# Minibinder mutations against a nuclear transport factor 2 family protein

The target is a nuclear transport factor 2 family protein from Microbacteriaceae.

Target sequence: MTYTHEELSTIAEIRDLQERYCRGIDRADADILRSVYWEDAQDEHGVFRGDREEYVAWVIPVVRERFAVLQHVLGQTHAEIDGDFAYAETYFVQHSLRPDGVTYASPGRYIDRLERRNGEWRILERQTLMSFFYATATADTEKQAAAGFPVGCMDREDASYVRGPLLQERAPVL

Starting binder: MTDEELDALEKIAESMIIDDPAQAKKLLEIVILLMKNGDKARRAKYRPLFNKVMAFLDKNGVYPKLQV

Computed backbone of the complex, before any changes:
Amino acid sequence: MTYTHEELSTIAEIRDLQERYCRGIDRADADILRSVYWEDAQDEHGVFRGDREEYVAWVIPVVRERFAVLQHVLGQTHAEIDGDFAYAETYFVQHSLRPDGVTYASPGRYIDRLERRNGEWRILERQTLMSFFYATATADTEKQAAAGFPVGCMDREDASYVRGPLLQERAPVL
Amino acid sequence: MTDEELDALEKIAESMIIDDPAQAKKLLEIVILLMKNGDKARRAKYRPLFNKVMAFLDKNGVYPKLQV
């Protein structure tokens, strides 16, 4: 199959939307989440159904309360472009750590209908399909602490928001 | 699902109380149907009850895993 430059650009934009969704959800960032959906978009996520603002109002408090760490890993995206509409299937695995140390993983797929408006692509409809859940071992918090790695944040204090130097030097004494 | 079916589910949900995990699970199933098949007004009406049932199940160690 041979893609045009416009098709390649659109596929890249669609993948970027999926990746920004993951940044938004994993950091409980409402502004990022809004940015990937049209204002009139509809989202269906398991027990949830609603428009963009209903989803953001529901999901942000839920992920902050239910997870100490949330990490989405995206697999392949297949996109079909039809003028100002596109249809995407994206595989993902959600890795979840609860505040009590319980871990689980939930592979699934995002089924997206996207629309281009004024040259910008965003999600118009999303249906999340569950593949299955599986429990993993309880997190080893002692080993994690002993390893000395910085921990991410489910908010805008996360290191991924830093612009400029990432690695700070100790301030000189005297 | 028809409005008549949704109205029947509403009557059932409004008659139920949350006093044990089995009752809470049944109520959750009904509330999910109301929210997924209802309009925005019906979703707004039942979202507080949905949250209450989920919190009860979580407190009792019996809750659906979330995928977002």
């Amino acid at each position: 199959m041979t893609y045009t430059h416009e098709e390649l650009s659109t596929i890249a934009e669609i993948r970027d939307l999926q990746e920004r969704y993951c940044r938004g959800i994993d950091r409980a960032d409402a502004d990022i989440l809004r940015s990937v959906y049209w204002e009139d978009a509809q989202d269906e996520h398991g027990v949830f159904r609603g428009d963009r603002e209903e989803y953001v109002a529901w999901v942000i408090p839920v992920v902050r309360e239910r997870f100490a760490v949330l990490q989405h890993v995206l697999g392949q995206t297949h996109a079909e472009i039809d003028g100002d509409f596109a249809y995407a299937e994206t595989y993902f695995v959600q890795h979840s750590l609860r505040p009590d140390g319980v871990t689980y993983a939930s592979p699934g797929r995002y089924i997206d209908r996207l629309e281009r408006r004024n040259g910008e692509w965003r999600i118009l409809e999303r249906q999340t399909l569950m593949s299955f859940f599986y429990a993993t071992a309880t997190a080893d918090t002692e080993k994690q602490a002993a390893a000395g790695f910085p921990v991410g944040c489910m908010d805008r204090e996360d290191a991924s928001y830093v612009r400029g130097p990432l690695l700070q030097e100790r301030a000189p004494v005297l | 699902m028809t409005d008549e079916e949704l109205d029947a589910l509403e009557k059932i949900a409004e008659s139920m109380i949350i006093d044990d995990p089995a009752q809470a699970k049944k109520l959750l199933e009904i509330v999910i149907l109301l929210m997924k098949n209802g309009d925005k007004a019906r979703r707004a009406k039942y979202r507080p009850l949905f949250n209450k049932v989920m919190a009860f199940l979580d407190k009792n160690g019996v809750y659906p895993k979330l995928q977002v």

All structures and effects on binding here are computational judgments of a predicted interface, not measurements.

## R47→L, Q67→I, V68→Q

Together, R47→L, Q67→I and V68→Q lower predicted affinity. In the parent, R47 on helix 3 forms a salt bridge with target E54, while the tail's Q67 hydrogen-bonds to target backbone and V68 nestles among target I25, W58, V59 and V63. Glutamine probably suits that nonpolar pocket poorly, but the design cannot be placed reliably and no mutation is isolated.

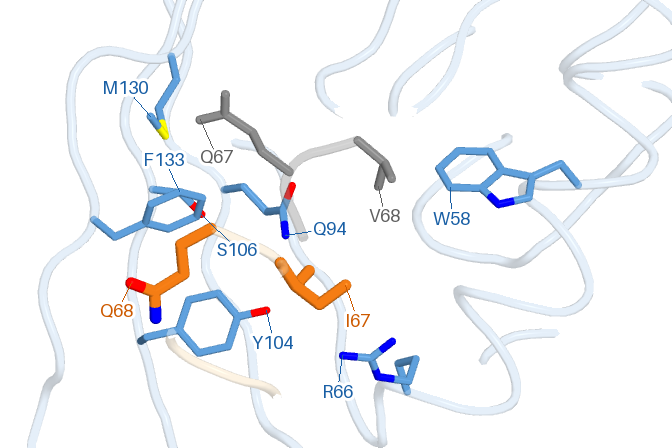
V68→Q and Q67→I overlaid on the parent's pose near target W58, Q94 and M130, with old side chains gray, new ones orange and target residues blue. Here and below, any dashes link polar atoms that lie close in one sampled model; the discussion ignores those that don't recur across predictions.

## I32→E, Y63→Q, L66→E

The calculation disfavors I32→E, Y63→Q and L66→E. The parent's I32, on helix 2, touches target V47, and its tail residues Y63 and L66 lie against target R66. Charging two hydrophobic contact positions may be costly, though the new pose is too uncertain to tell.

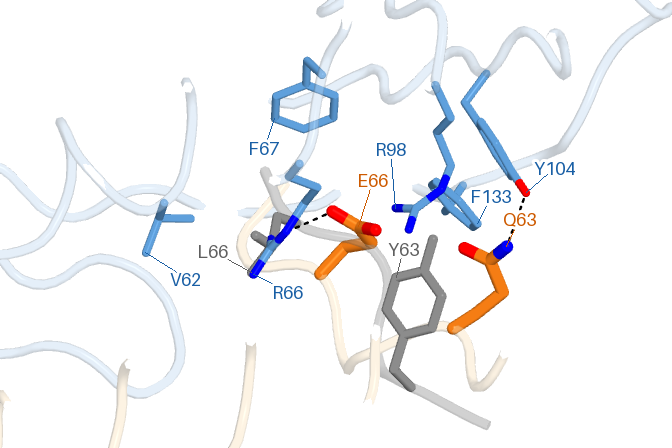
L66→E and Y63→Q near target R66, F67 and R98.

## F50→Y, Y63→F, V68→G

With F50→Y, Y63→F and V68→G, the modelled interface deteriorates. A hydroxyl is added where helix 3 meets target V47, and another is removed near target R98. Glycine would leave the terminal valine's pocket empty, a plausible cause that no dependable pose confirms.

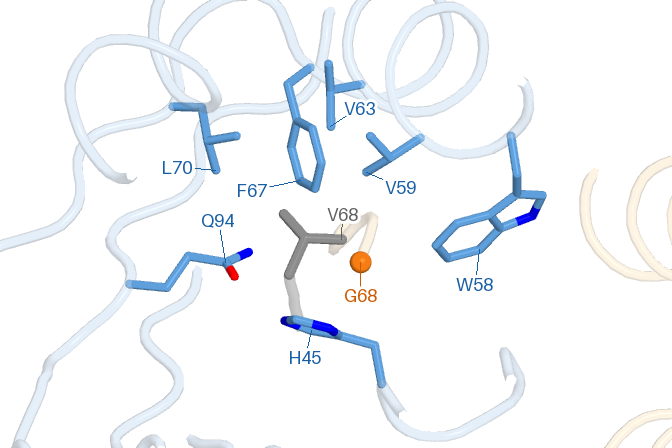
V68→G overlaid on the parent's pose among target H45, W58 and V59.

## V68→D

V68→D alone is predicted to be harmful. The parent's terminal valine combines hydrophobic packing with backbone hydrogen bonds to target Y21, H45, Y55, Q94 and Y110. Aspartate yields no trustworthy placement. Every replacement tried removes the nonpolar side chain, suggesting that the pocket needs it.

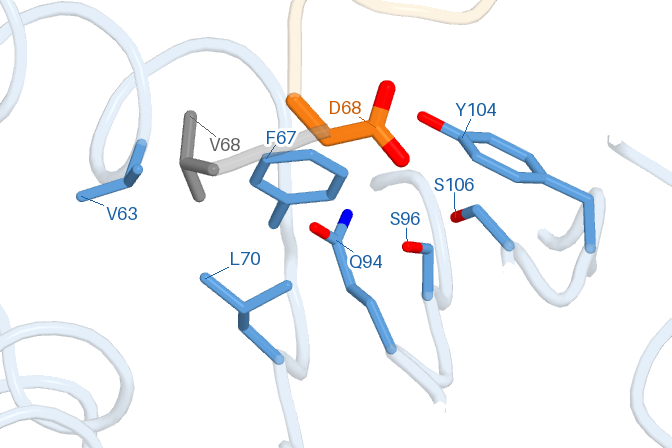
V68→D overlaid on the parent's pose near target V63, F67 and Q94.

## Y63→H

Y63→H is expected to enhance affinity, and this design becomes the parent. Tyrosine rests against target R66 and R98; histidine gives up the former but adds a hydrogen bond to the latter, which may explain the gain.

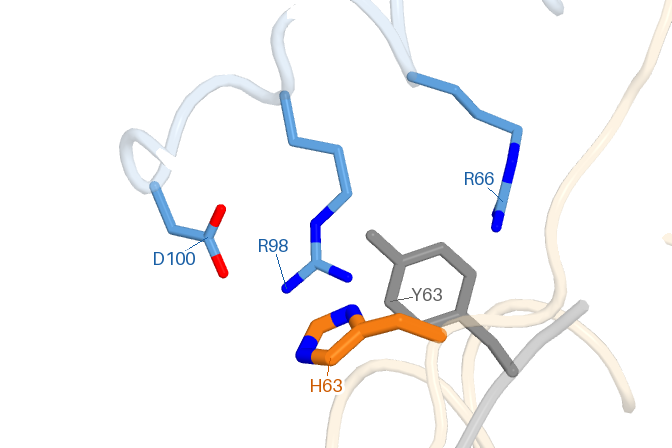
Y63→H near target R66, R98 and D100, with the old binder overlaid on the new pose.

## R43→K, H63→N, L66→F

Predicted affinity is lower with R43→K, H63→N and L66→F. On the parent's helix 3, R43 engages both target E54 and the backbone of target R49, a double role that lysine may fill less well. The tail mutations alter contacts with target R98 and R66, and an unresolved pose leaves the cause open.

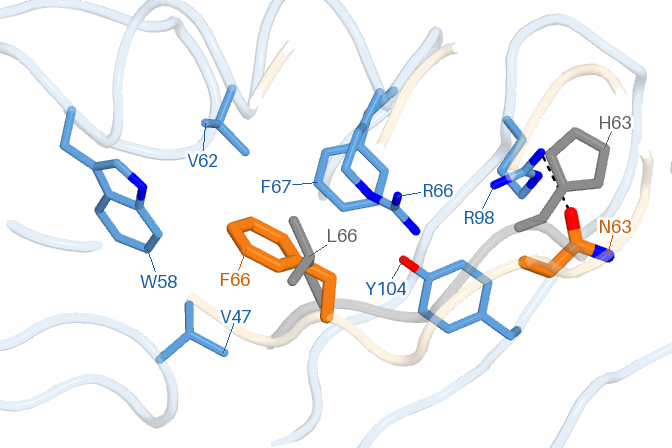
L66→F and H63→N near target V62, R66 and R98.

## R43→Y, R47→Q, K65→N

The modelled interface deteriorates sharply with R43→Y, R47→Q and K65→N. Both arginines form salt bridges with target E54 in the parent, and the tail's K65 lies against target Y104 and F133. No reliable pose emerges, perhaps because two separate patches are disturbed at once.

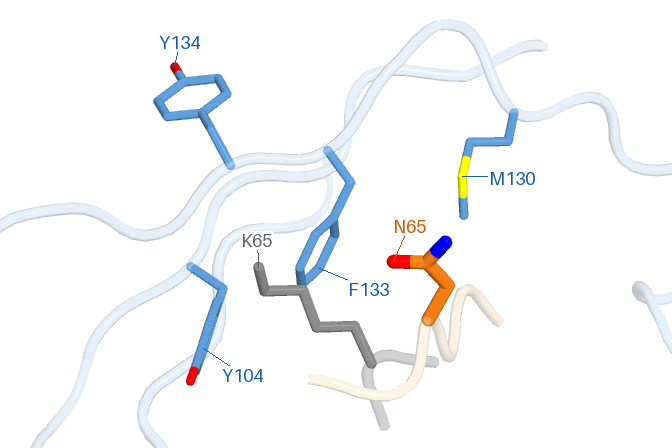
K65→N beside target Y104, M130 and F133.

## F50→W, K65→I, L66→I

F50→W, K65→I and L66→I are favored by the calculation and carried forward. Tryptophan keeps the contact with target V47 and extends to target W58 and V62. Binder I65 retains lysine's aromatic partners, while I66 trades target V47 for V62 and F67. Broader hydrophobic coverage is the likely shared benefit.

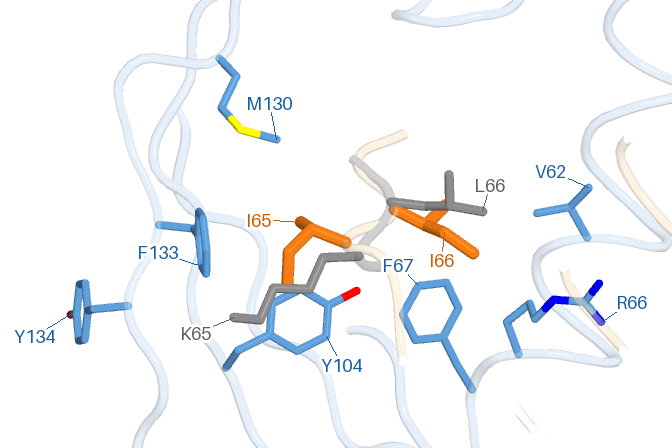
L66→I and K65→I near target V62, F67, Y104 and F133.

## A55→G, D58→E

Predicted affinity rises with A55→G and D58→E on helix 3, making this the parent. The longer glutamate keeps aspartate's salt bridge to target R66 and adds one to target R98, so reach may matter. Binder position 55 only grazes target R66 either way. Elsewhere, binder N51 gains a hydrogen bond to target E65, while H63 loses its bond to target R98.

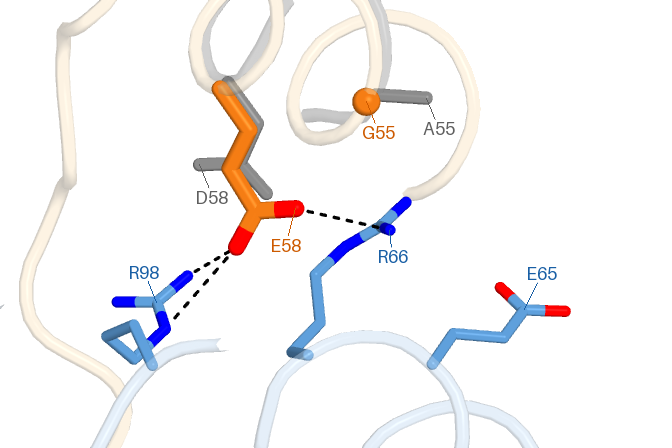
D58→E and A55→G near target E65, R66 and R98.

## K36→H, R47→A, L49→K

The modelled interface improves with K36→H, R47→A and L49→K, and all are kept. On helix 2, K36 touches only target V47, whereas histidine hydrogen-bonds to target E44, R49 and the backbone of G46 and V47. This network may outweigh the salt bridge to target E54 lost with A47, which still touches target W58. Binder position 49 makes no lasting contact.

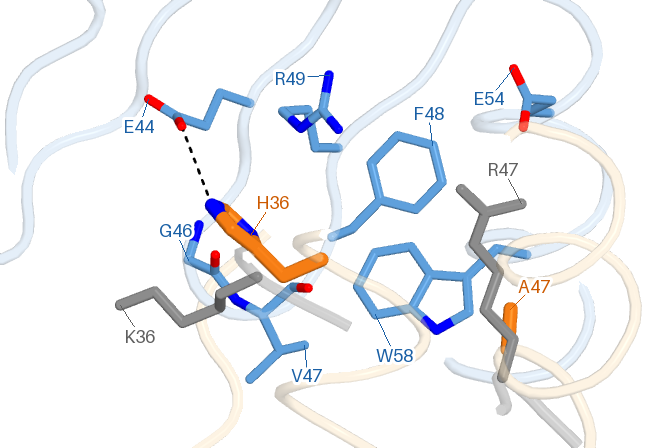
K36→H and R47→A near target E44, V47, R49 and W58.

## N51→H

N51→H is expected to reduce affinity. On helix 3, asparagine touches target V62 and hydrogen-bonds to target E65. Histidine bonds to target W58 and R66 instead, and binder E58 loses its salt bridge to target R98. The larger ring may shift the helix enough to spoil neighboring contacts.

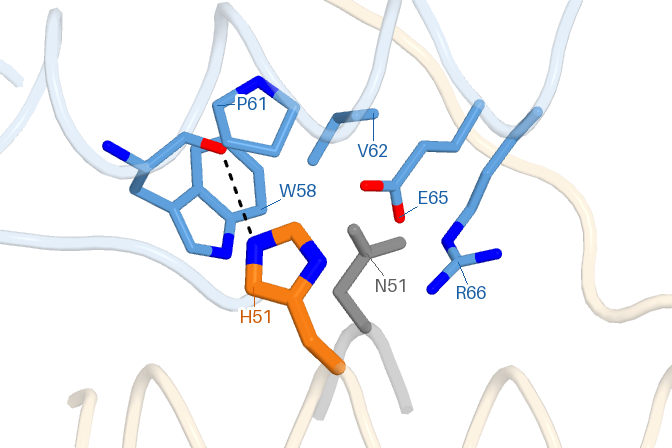
N51→H among target W58, P61, V62 and E65.

## I66→L

The calculation disfavors I66→L. Both isomers sit against target V62, R66 and F67, but the leucine design lacks a backbone hydrogen bond to target Y104. Earlier leucine designs make that bond, so the contacts do not fully explain the preference. Isoleucine's beta branch may help hold the tail extended.

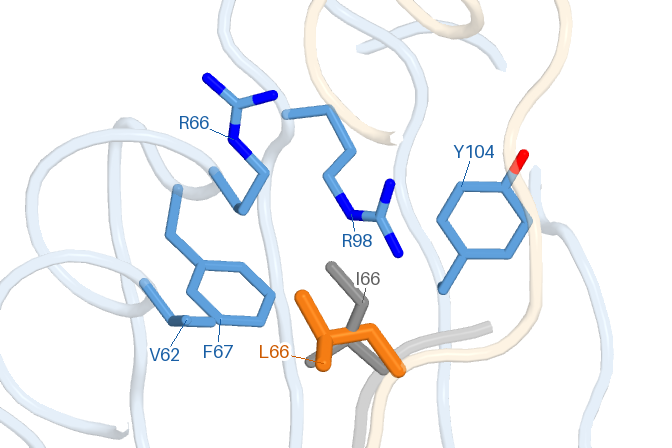
I66→L beside target V62, R66, F67 and Y104.

## P64→W, I65→V, I66→F

The tail mutations P64→W, I65→V and I66→F are predicted to be harmful. Tryptophan adds nothing to proline's backbone bond with target R98, and valine loses contact with target Y104. Phenylalanine reaches target R98 but lacks the backbone bond to Y104. Losing proline's rigidity could also contribute.

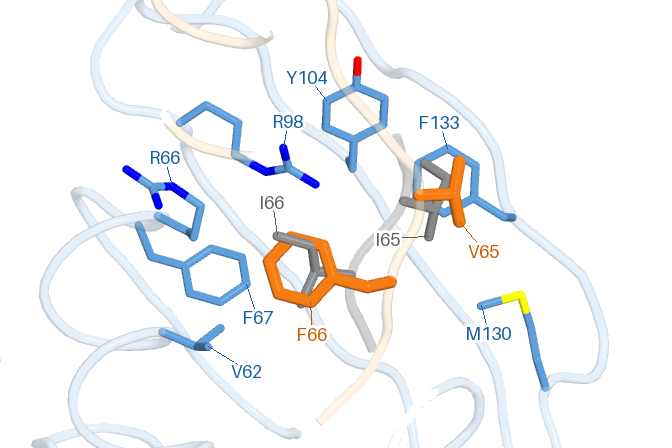
I66→F and I65→V near target F67, R98, Y104 and F133.

## H36→K, G55→A, I66→L

Predicted affinity is much lower with H36→K, G55→A and I66→L. Lysine loses histidine's hydrogen bonds, keeping only contact with target V47, and binder M35 leaves target V47 and W58. Alanine merely brushes target R66. The drop exceeds that of I66→L alone, which suggests a role for H36 without excluding G55.

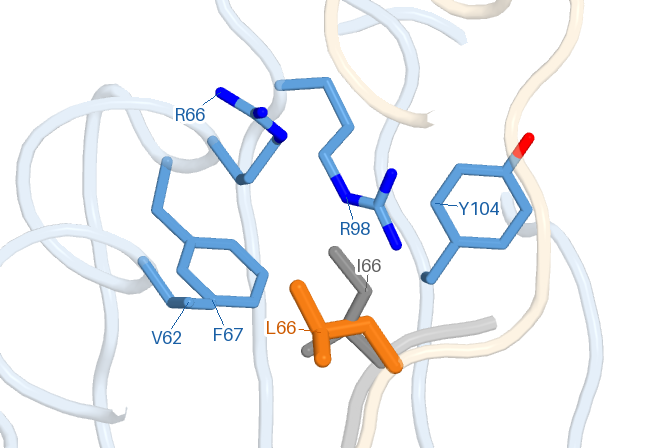
I66→L near target V62, R66 and F67.

## A44→I, K52→E, H63→Y

A44→I, K52→E and H63→Y are predicted to be helpful and pass into the parent. On helix 3, I44 gains contact with target E54, while position 52 has no stable partner. Tyrosine lies along target R98, P99 and D100, giving up histidine's hydrogen bond to D100. Histidine is preferred in the earlier single mutation, so either context matters or the other mutations supply the gain.

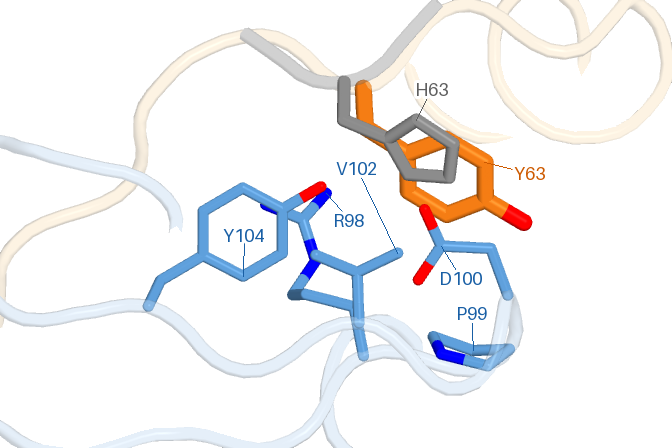
H63→Y beside target R98, P99 and D100.

## E58→R

The calculation strongly disfavors E58→R. Glutamate bridges target R66 and R98; arginine pairs with target E65 but brings positive charge close to R66. Lost bridges and repulsion are the probable causes, and binder M35 also loses its hydrophobic contacts.

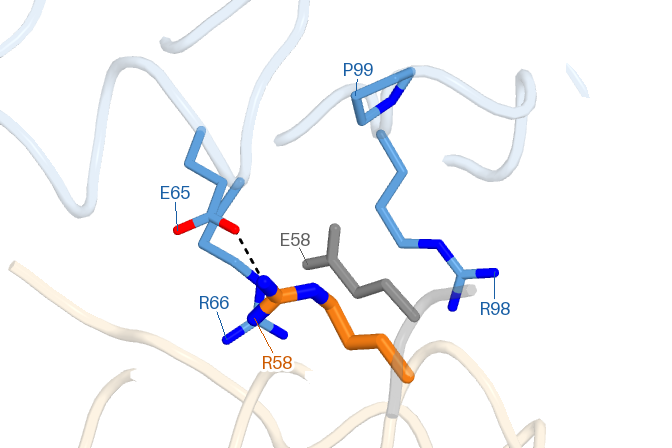
E58→R near target E65, R66 and R98.

## M35→E

M35→E is expected to reduce affinity greatly. From helix 2, methionine covers target V47, F48 and W58, whereas glutamate hardly engages the surface. Binder H36 and G38 also lose their backbone bonds to target R49. This nonpolar patch appears to tolerate a carboxylate poorly.

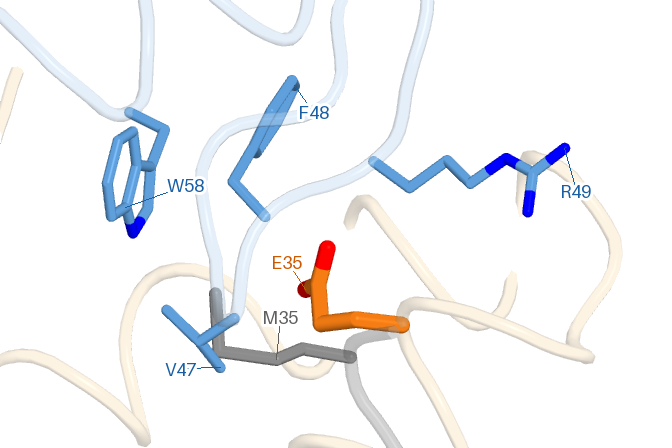
M35→E beside target V47, F48, R49 and W58.

## The accumulated mutations

The best design is the one produced by A44→I, K52→E and H63→Y, with far higher predicted affinity than the start. Overall it carries K36→H, A44→I, R47→A, L49→K, F50→W, K52→E, A55→G, D58→E, K65→I and L66→I.

Final binder: MTDEELDALEKIAESMIIDDPAQAKKLLEIVILLMHNGDKARRIKYAPKWNEVMGFLEKNGVYPIIQV

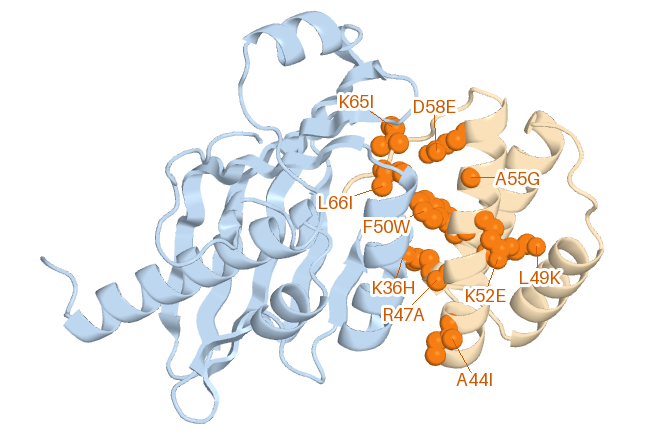
The final complex, with the target pale blue, the binder pale orange and side chains that differ from the start as orange spheres.

The predictions favor a binder tail ending in V68, with its nonpolar side chain in the target's pocket and its backbone hydrogen-bonded. They prefer isoleucine to leucine at 66 and accommodate tyrosine or histidine at 63.

On the helices, they favor hydrophobic M35 over target V47, F48 and W58, a compact amide at 51 facing target E65, and glutamate at 58 between target R66 and R98. Hydrogen-bonding H36 and hydrophobic W50 and I65 also look useful, though their support comes only from combined mutations, as does the case for keeping R43 by target E54.

The calculations argue against acidic side chains at binder positions 35 and 68, arginine at 58 and histidine at 51.